Side-chain replacements in a minibinder against a bacterial hemerythrin-like domain-containing protein

The target is a bacterial hemerythrin-like domain-containing protein: MSESDLATRTGLPDACRYLVEELPRLRWHEPQVGSMARFWLQMHSGFRRETAAMTGLTAQWRSGTLALPDLHRQLIPTLQGFLQHLDGHHNIESHHYFPTMRRVEPRIGSGIDLLDRDHDAIHGHLDALFQSGLAFHQAVAGQAPTASDAAARLTDTLAAAERPLLRHLEDEEDIVIPLITRHADVFKG

The starting minibinder, 66 residues long, is the first baseline: MHNLTEKEALEKMEELMEAGDNFMVDQFFVYLYANYRKDKKFIKRARKIAKKFPDFEFAFKFIFGN

Predicted structure:
């Protein structure tokens, strides 16, 4: 998998779009879209919300409207939970759900492979966020004069992760939601 | 950064489900999975607690399986 795939794409390849063309997002409120699909969307909404909250905090710090200790106090716990939560979900998806999706819908196999590669790319971003977050936390805890530099690196690392993450969440929904709906008997909901 | 004991983990699990925040409950289920996925006795106890809260039974099954 290449970082340039997720880093540069503006949407799913045409071959992977037939499911969302059959069940467009406008119809996802309809009753046939069951509990598993709604759960998936709800979790993605939460990850988007946490991403926006974190980038909002870093923007406030960079603009001077949030002090560095307040950035630390608010951002680090949220980031820590976010990293574990998202990584855990991607692991469950890749190991337990994507194989089933490949099996029941062989035509979308290249799309599932694309999503799996996205999980690998995003794991790299999560690792960078963990390392820059840890460095920032340690700099604040040690009262190091480099704490602002560490905050700036974390800010840049978060900014670099945002577009790939949001791209992946949207493309995953466009495959997974209609797929689950088409195969409701397999996914029970 | 302190790890919860098994007792504290089960208590917090129940507390979060009582509060009803689906995203935060799911976040804690992922934490529990990371720490206890191979502990069959813990999982059995956690499943028993989750059954007291039907709204979260599906989320529990998503993370831990049947």
């Amino acid at each position: 998998m290449s970082e340039s795939d997720l880093a540069t794409r503006t949407g799913l390849p045409d071959a992977c779009r037939y499911l969302v063309e059959e069940l467009p997002r406008l119809r996802w409120h309809e009753p046939q879209v069951g509990s598993m699909a709604r759960f998936w969307l709800q979790m993605h909404s939460g990850f988007r919300r946490e991403t926006a909250a974190m980038t909002g905090l870093t923007a406030q710090w960079r603009s001077g409207t949030l002090a560095l200790p307040d950035l630390h106090r608010q951002l680090i716990p949220t980031l820590q939970g976010f990293l574990q939560h998202l990584d855990g979900h991607h692991n469950i998806e890749s190991h337990h759900y994507f194989p089933t999706m490949r099996r029941v819908e062989p035509r979308i196999g290249s799309g599932i492979d694309l999503l799996d590669r996205d999980h690998d790319a995003i794991h790299g971003h999560l690792d960078a966020l963990f390392q820059s977050g840890l460095a920032f936390h340690q700099a604040v805890a040690g009262q190091a004069p480099t704490a602002s530099d560490a905050a700036a690196r974390l800010t840049d690392t978060l900014a670099a992760a945002e577009r790939p993450l949001l791209r992946h969440l949207e493309d995953e929904e466009d495959i997974v939601i209609p797929l689950i709906t088409r195969h409701a008997d397999v996914f029970k909901g | 950064m302190h790890n919860l004991t098994e007792k504290e983990a089960l208590e917090k699990m129940e507390e979060l489900m009582e509060a009803g925040d689906n995203f935060m409950v799911d976040q804690f289920f992922v934490y529990l999975y990371a720490n206890y996925r191979k502990d069959k006795k813990f999982i059995k106890r956690a499943r028993k607690i989750a059954k007291k809260f039907p709204d979260f039974e599906f989320a529990f099954k998503f993370i831990f399986g049947n």

All structures and binding outcomes here are computer predictions, not measurements.

1. Problem: Is the binder mutant Asp26→Leu/Val30→Gln predicted to bind better than the baseline? Solution: No, it is predicted to be a far poorer binder. In the binder's second helix, Asp26 hydrogen-bonds to target His85 and His89, while Val30 rests against target His85 and Gly88. The mutant cannot be placed reliably on the target. Leucine's side chain cannot make those hydrogen bonds, a plausible cause, although the effects of the two replacements are not separated.

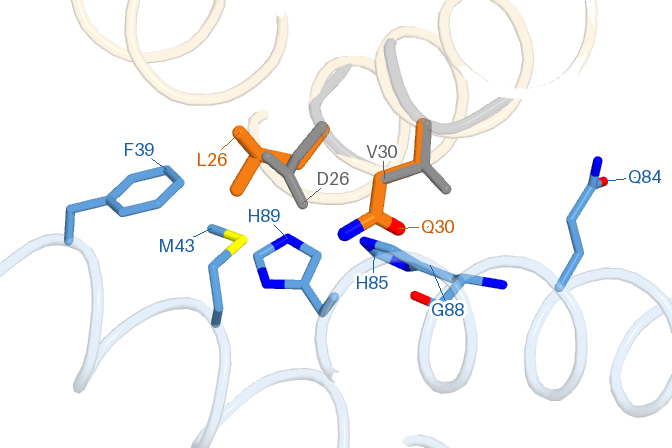
Asp26→Leu/Val30→Gln laid onto the baseline pose, with old side chains gray, new ones orange, and target residues, including His85, Gly88 and His89, blue. Only one of the repeated predictions is pictured each time, with dashes for its possible hydrogen bonds; a bond that most other predictions lack is treated as absent in the text.

2. Problem: Is Gln27→Tyr expected to enhance or reduce affinity? Solution: It is expected to reduce it greatly. Binder Gln27, also in the second helix, lies against target Gly81 and His85 and hydrogen-bonds to the Gly81 backbone. With tyrosine, no dependable binding arrangement emerges. A broad, rigid ring may not fit so close to the target's main chain.

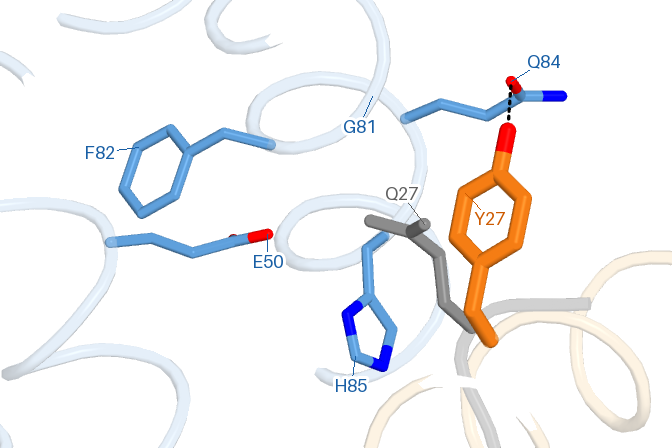
Gln27→Tyr beside target Gly81, Gln84 and His85.

3. Problem: Would Gln27→Arg disrupt binding? Solution: No, it enhances predicted binding, and this mutant becomes the baseline. Arginine gives up the hydrogen bond to target Gly81 but still touches Gly81 and His85. The binder shifts, so that its Tyr33 meets target Ile92 and hydrogen-bonds to His96, and its Asn22 reaches target Phe39, while its Tyr31 leaves target Gln84. The gain may come from this repositioning, since arginine itself finds no new partner.

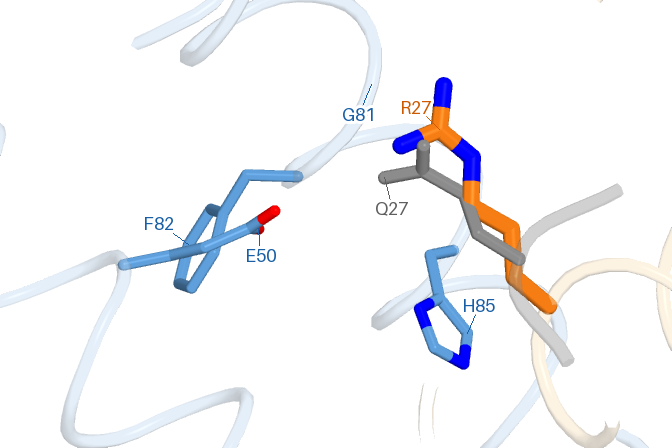
Gln27→Arg with target Glu50, Gly81 and His85.

4. Problem: Is Phe23→Leu an improvement or a regression? Solution: Neither; its predicted binding is on par with the baseline. Phe23, in the binder's second helix, sits against target Met43, Gly46, Phe47, Glu50 and His85, and leucine keeps all but Met43. Binder Arg27 gains a salt bridge to target Glu50, while binder Asn22 loses its hydrogen bond to target Gln42. A smaller hydrophobic side chain appears sufficient, but the baseline keeps phenylalanine.

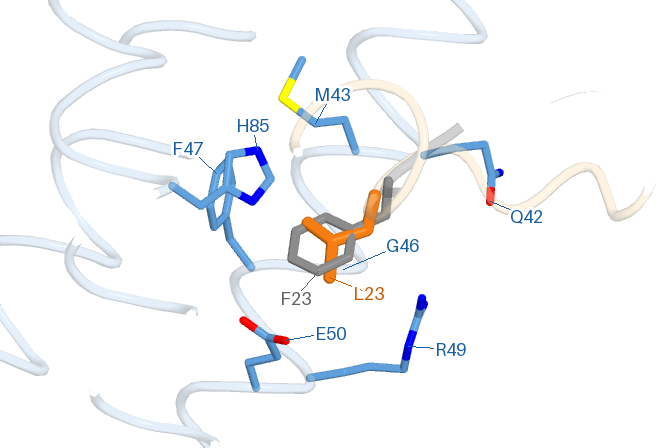
Phe23→Leu among target Met43, Gly46, Phe47, Glu50 and His85.

5. Problem: Does Arg27→Lys do anything to binding? Solution: Not really; it is predicted to be neutral, and arginine stays. Lysine loses touch with target Gly81 but preserves the packing and the backbone hydrogen bond with target His85. Both side chains are long, flexible and positively charged, which probably makes them interchangeable here.

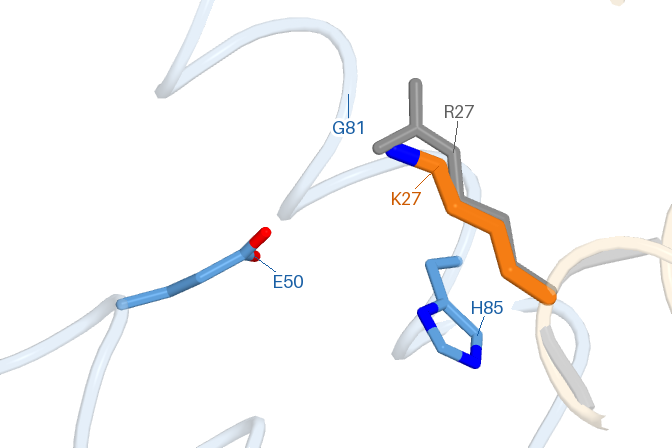
Arg27→Lys near target Glu50, Gly81 and His85.

6. Problem: With Val25→Ile, would the binder hold the target more firmly? Solution: No, the modelled hold is about as firm as before, so valine remains. Either residue at this second-helix position only grazes target Phe39, and isoleucine's extra carbon apparently finds little more surface to cover.

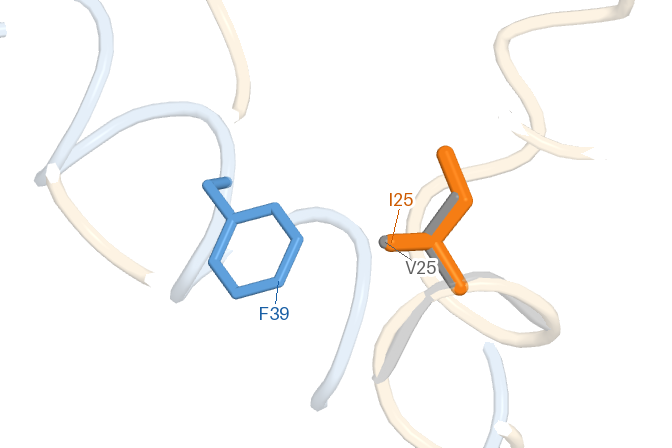
Val25→Ile next to target Phe39.

7. Problem: Is the Asn22→Gly mutant a better binder than the baseline? Solution: Yes, it is predicted to be better, and it becomes the baseline. Asn22, in the binder's second helix, touches target Phe39 and Gln42 and hydrogen-bonds to the latter. Glycine bonds to Gln42 through its backbone, while binder Arg27 loses contact with target Gly81. Glycine usually destabilizes a helix, but here the absence of a side chain may let the main chain approach the target more comfortably.

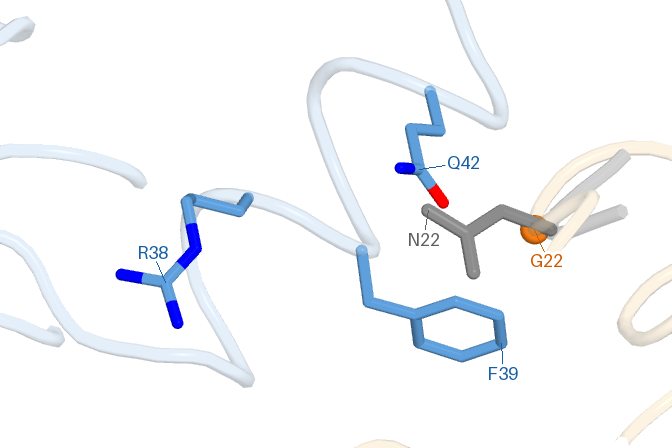
Asn22→Gly with target Arg38, Phe39 and Gln42.

8. Problem: Is Ile63→Asn expected to raise or lower affinity? Solution: It is expected to do neither, and isoleucine is retained. In the binder's fourth helix, both residues contact target Ile92 and Tyr97. Asparagine exchanges a backbone hydrogen bond to target His96 for a bond to Tyr97, which the backbone of binder Ala59 now bonds to as well. Binder Phe58, however, leaves target Met36, Val186 and Phe187. The polar gains may offset the lost hydrophobic packing.

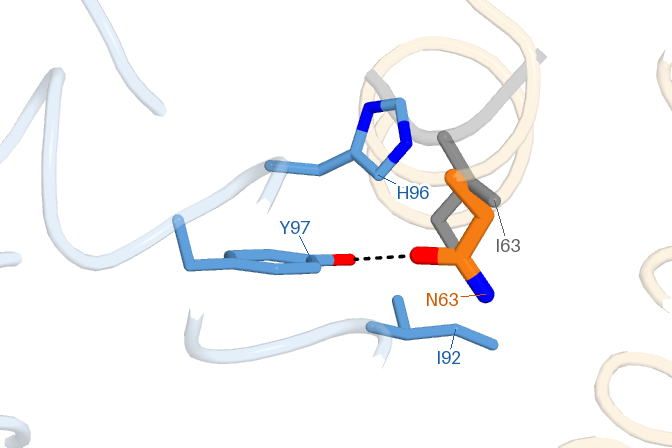
Ile63→Asn beside target Ile92, His96 and Tyr97.

9. Problem: Would Phe58→Val/Phe62→Ile disrupt binding? Solution: No, computed binding improves, and both fourth-helix replacements join the baseline. Binder position 58 keeps target Phe187 and Lys188 but releases Met36 and Val186. Binder position 62 keeps target His96, Tyr97 and Phe187, releases Thr100, and adds a backbone hydrogen bond to His96. Binder Asp55 and Ala59 now reach target Ser35 and Tyr97, respectively. Smaller hydrophobic side chains may seat the helix better, though neither replacement can be credited alone.

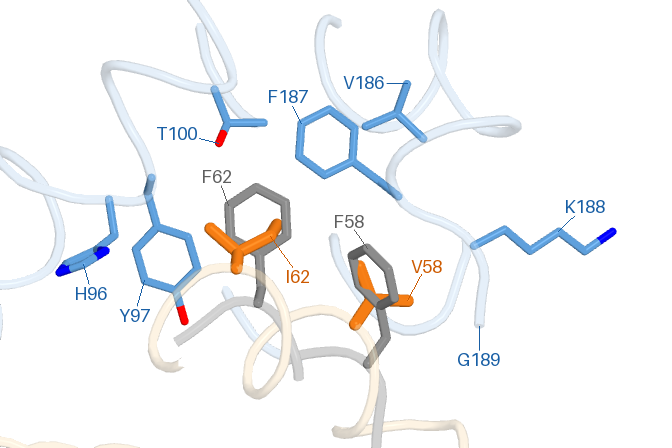
Phe58→Val/Phe62→Ile with target His96, Tyr97, Phe187 and Lys188.

10. Problem: In terms of binding, is Gly22→Gln an improvement or a regression? Solution: It is predicted to be a large regression. Glutamine touches target Gln42, but the backbone hydrogen bond disappears and the binder shifts. Despite some new contacts elsewhere, binder Val25 and Phe29 come off target Phe39, and binder Tyr33 no longer rests against target His96. Glycine thus outperforms both asparagine and glutamine, which suggests that space here is tight.

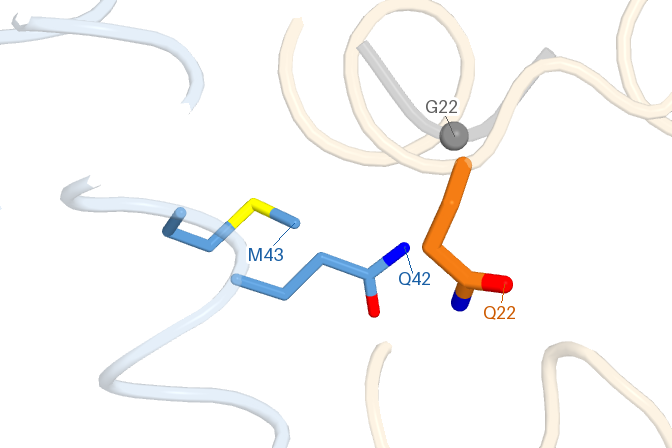
Gly22→Gln near target Gln42 and Met43, with the baseline binder laid onto the new pose.

11. Problem: Does Ile62→Asn affect binding at all? Solution: Yes, it weakens predicted binding. Asparagine keeps only target Tyr97, losing Phe187 and both the packing and the backbone hydrogen bond with His96. Binder Ala59 also loses target Tyr97. A short polar amide is probably a poor match for this largely aromatic patch, so isoleucine stays.

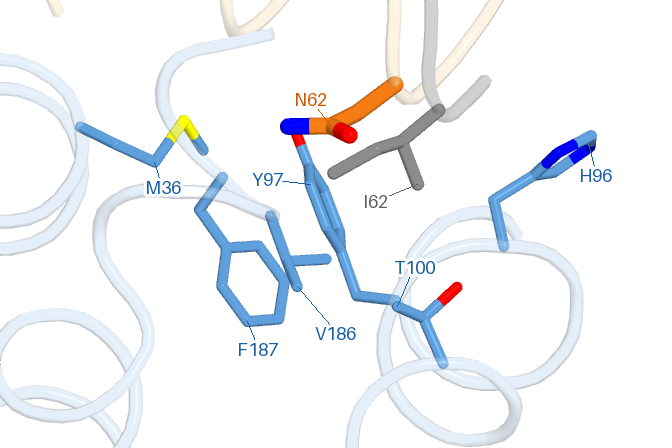
Ile62→Asn among target His96, Tyr97 and Phe187.

12. Problem: Would the binder grip the target more firmly with Phe29→Leu? Solution: No, the predicted grip is about the same, and the baseline stands. Phe29, in the binder's second helix, leans on target Phe39, whereas leucine only brushes Phe39 and Ile92. Binder Val30 gains contact with target Ile92, which may make up for the missing ring.

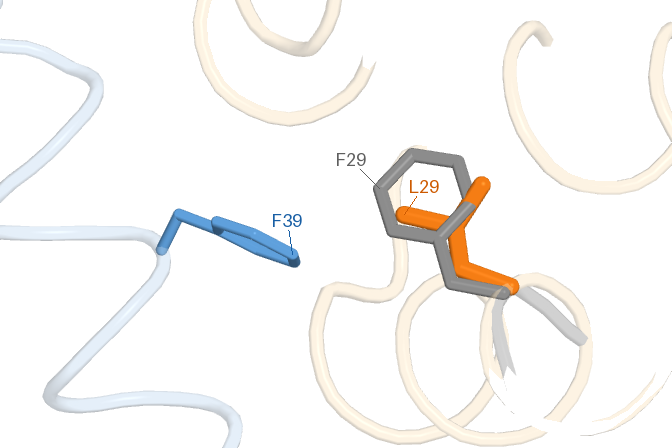
Phe29→Leu beside target Phe39.

13. Problem: Does Pro54→Tyr make a better binder than the baseline? Solution: No, the two are predicted to be on par, and proline is kept. Pro54, in a binder loop, scarcely reaches target Ser35 and Gly189. Tyrosine settles against both and against target Lys188. The contacts alone do not explain why this added packing brings no benefit.

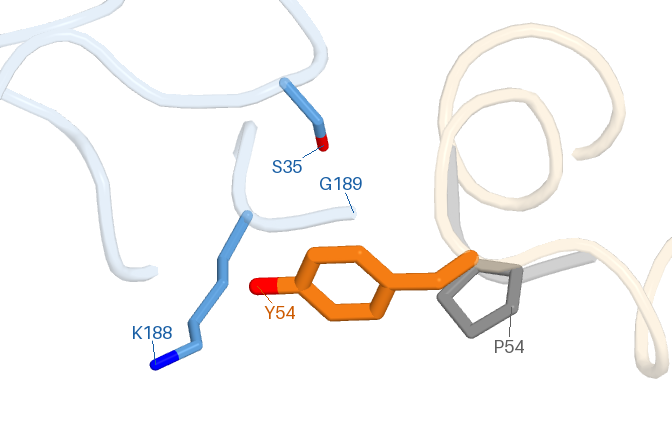
Pro54→Tyr with target Ser35, Lys188 and Gly189.

14. Problem: Is Phe56→Lys expected to enhance or reduce affinity? Solution: It is expected to reduce it sharply. Phe56, in the same binder loop, lies against target Phe39, while lysine finds no lasting partner. The binder shifts, its Val25 and Phe29 also leave Phe39, and its Gly22 loses the bond to target Gln42. New contacts, including a salt bridge from binder Arg27 to target Glu50, do not compensate. The ring probably holds together a hydrophobic cluster that a charged side chain cannot support.

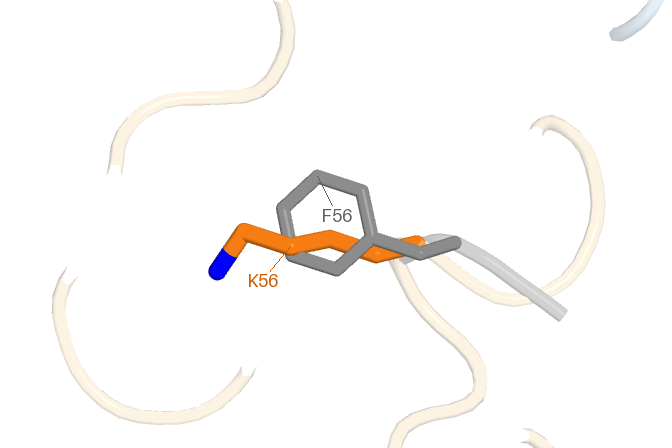
Phe56→Lys, with the baseline binder laid onto the new pose and no target residue close enough to draw.

15. Problem: Would Asp26→Tyr disrupt binding? Solution: Yes, predicted binding is severely disrupted. Binder Asp26 fits against target Phe39 and Met43 while hydrogen-bonding to His85 and His89, and the tyrosine mutant has no trustworthy docked position. A compact carboxylate can accept bonds from both histidines, whereas a bulky ring probably crowds them. This also fits the outcome of the earlier mutant carrying leucine here.

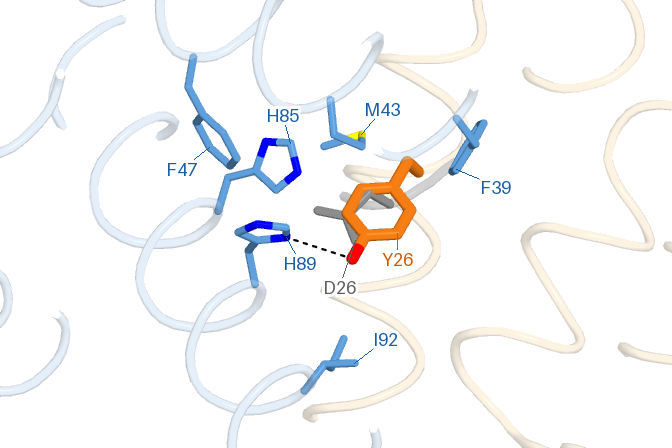
Asp26→Tyr among target Phe39, Met43, His85 and His89.

16. Problem: Is Ala59→Val/Ile62→Tyr an improvement or a regression over the baseline? Solution: It is a regression in computed binding. In the binder's fourth helix, Val59 keeps target Met36 and Phe39 but loses Tyr97. Binder Tyr62 adds target Met36 and a hydrogen bond to Thr100, and binder Asp55 gains a salt bridge to target Arg38. However, binder Val58 loses target Phe187, and binder Ile63 loses target His96 and Tyr97. Extra bulk from either replacement may unseat the helix enough to outweigh the new bonds.

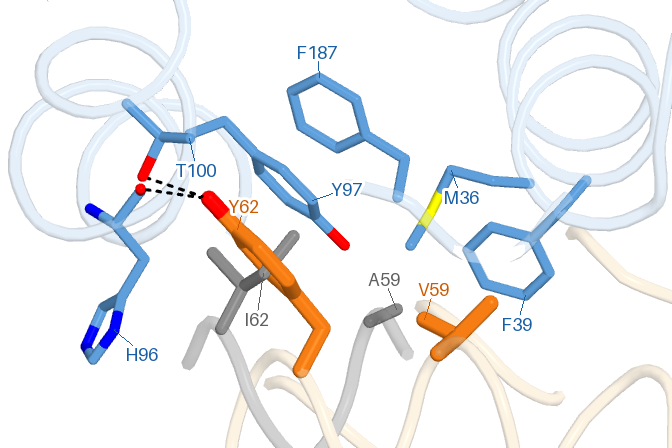
Ala59→Val/Ile62→Tyr with target Met36, Phe39, His96, Tyr97 and Thr100.

17. Problem: Does Ala59→Thr/Ile62→Arg do anything to binding? Solution: Yes, it is predicted to weaken it greatly. Binder Thr59 retains only target Phe39. Binder Arg62 leaves target His96 and Phe187 for Met36 and Phe39, and hydrogen-bonds to target Ser35. Binder Gly22 loses its bond to target Gln42, and binder Val25 and Phe29 lose target Phe39. Larger, more polar side chains seem ill suited to this hydrophobic surface, although each replacement's share is unknown.

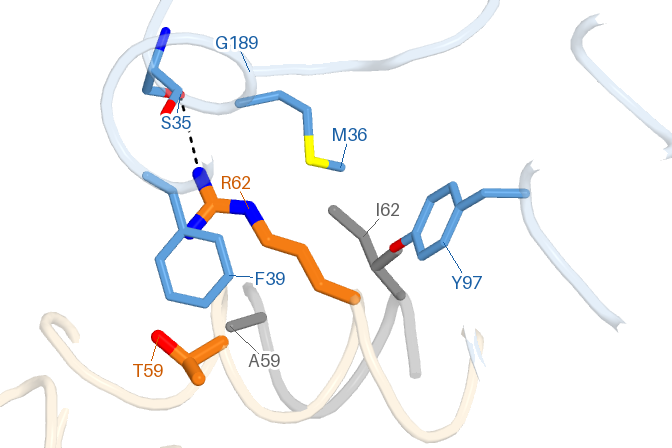
Ala59→Thr/Ile62→Arg near target Ser35, Met36, Phe39 and Tyr97, with the baseline binder laid onto the new pose.

The best design in the series carries Asn22→Gly/Gln27→Arg/Phe58→Val/Phe62→Ile, has a confidently modelled interface, and is predicted to bind far better than the start: MHNLTEKEALEKMEELMEAGDGFMVDRFFVYLYANYRKDKKFIKRARKIAKKFPDFEVAFKIIFGN

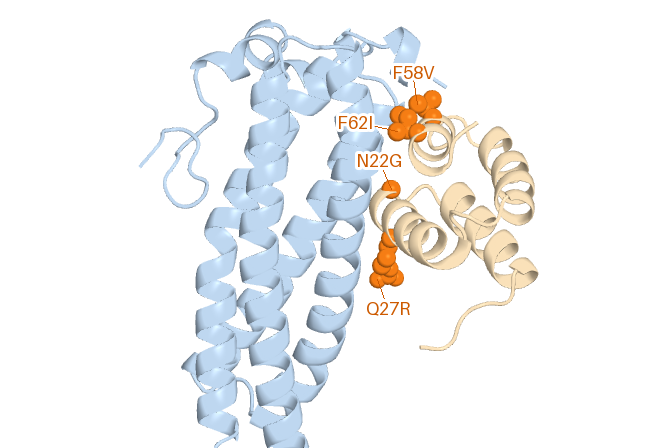
The whole final complex, with the target pale blue, the binder pale orange, and side chains that differ from the start as orange spheres.

The predictions favor a binder that grips this target with its second and fourth helices and a loop. On the second helix, they favor Asp26 to bridge target His85 and His89, glycine at position 22 to bond to target Gln42, and a flexible, positive arginine or lysine at 27. Binder position 23 takes a hydrophobic phenylalanine or leucine, and binder Tyr33 supplies a hydrogen bond to target His96. In the loop, they favor Phe56, which joins binder Val25, Phe29 and Ala59 around target Phe39. On the fourth helix, they favor the compact nonpolar set Val58, Ala59 and Ile62, facing target Met36, His96, Tyr97 and Phe187, while binder position 63 accepts isoleucine or asparagine.

On the binder, the predictions disfavor tyrosine at 26 or 27, glutamine at 22, lysine at 56, asparagine at 62, and larger side chains at 59 and 62 together. Added contacts, even salt bridges, do not by themselves improve predicted binding, particularly when existing packing is lost.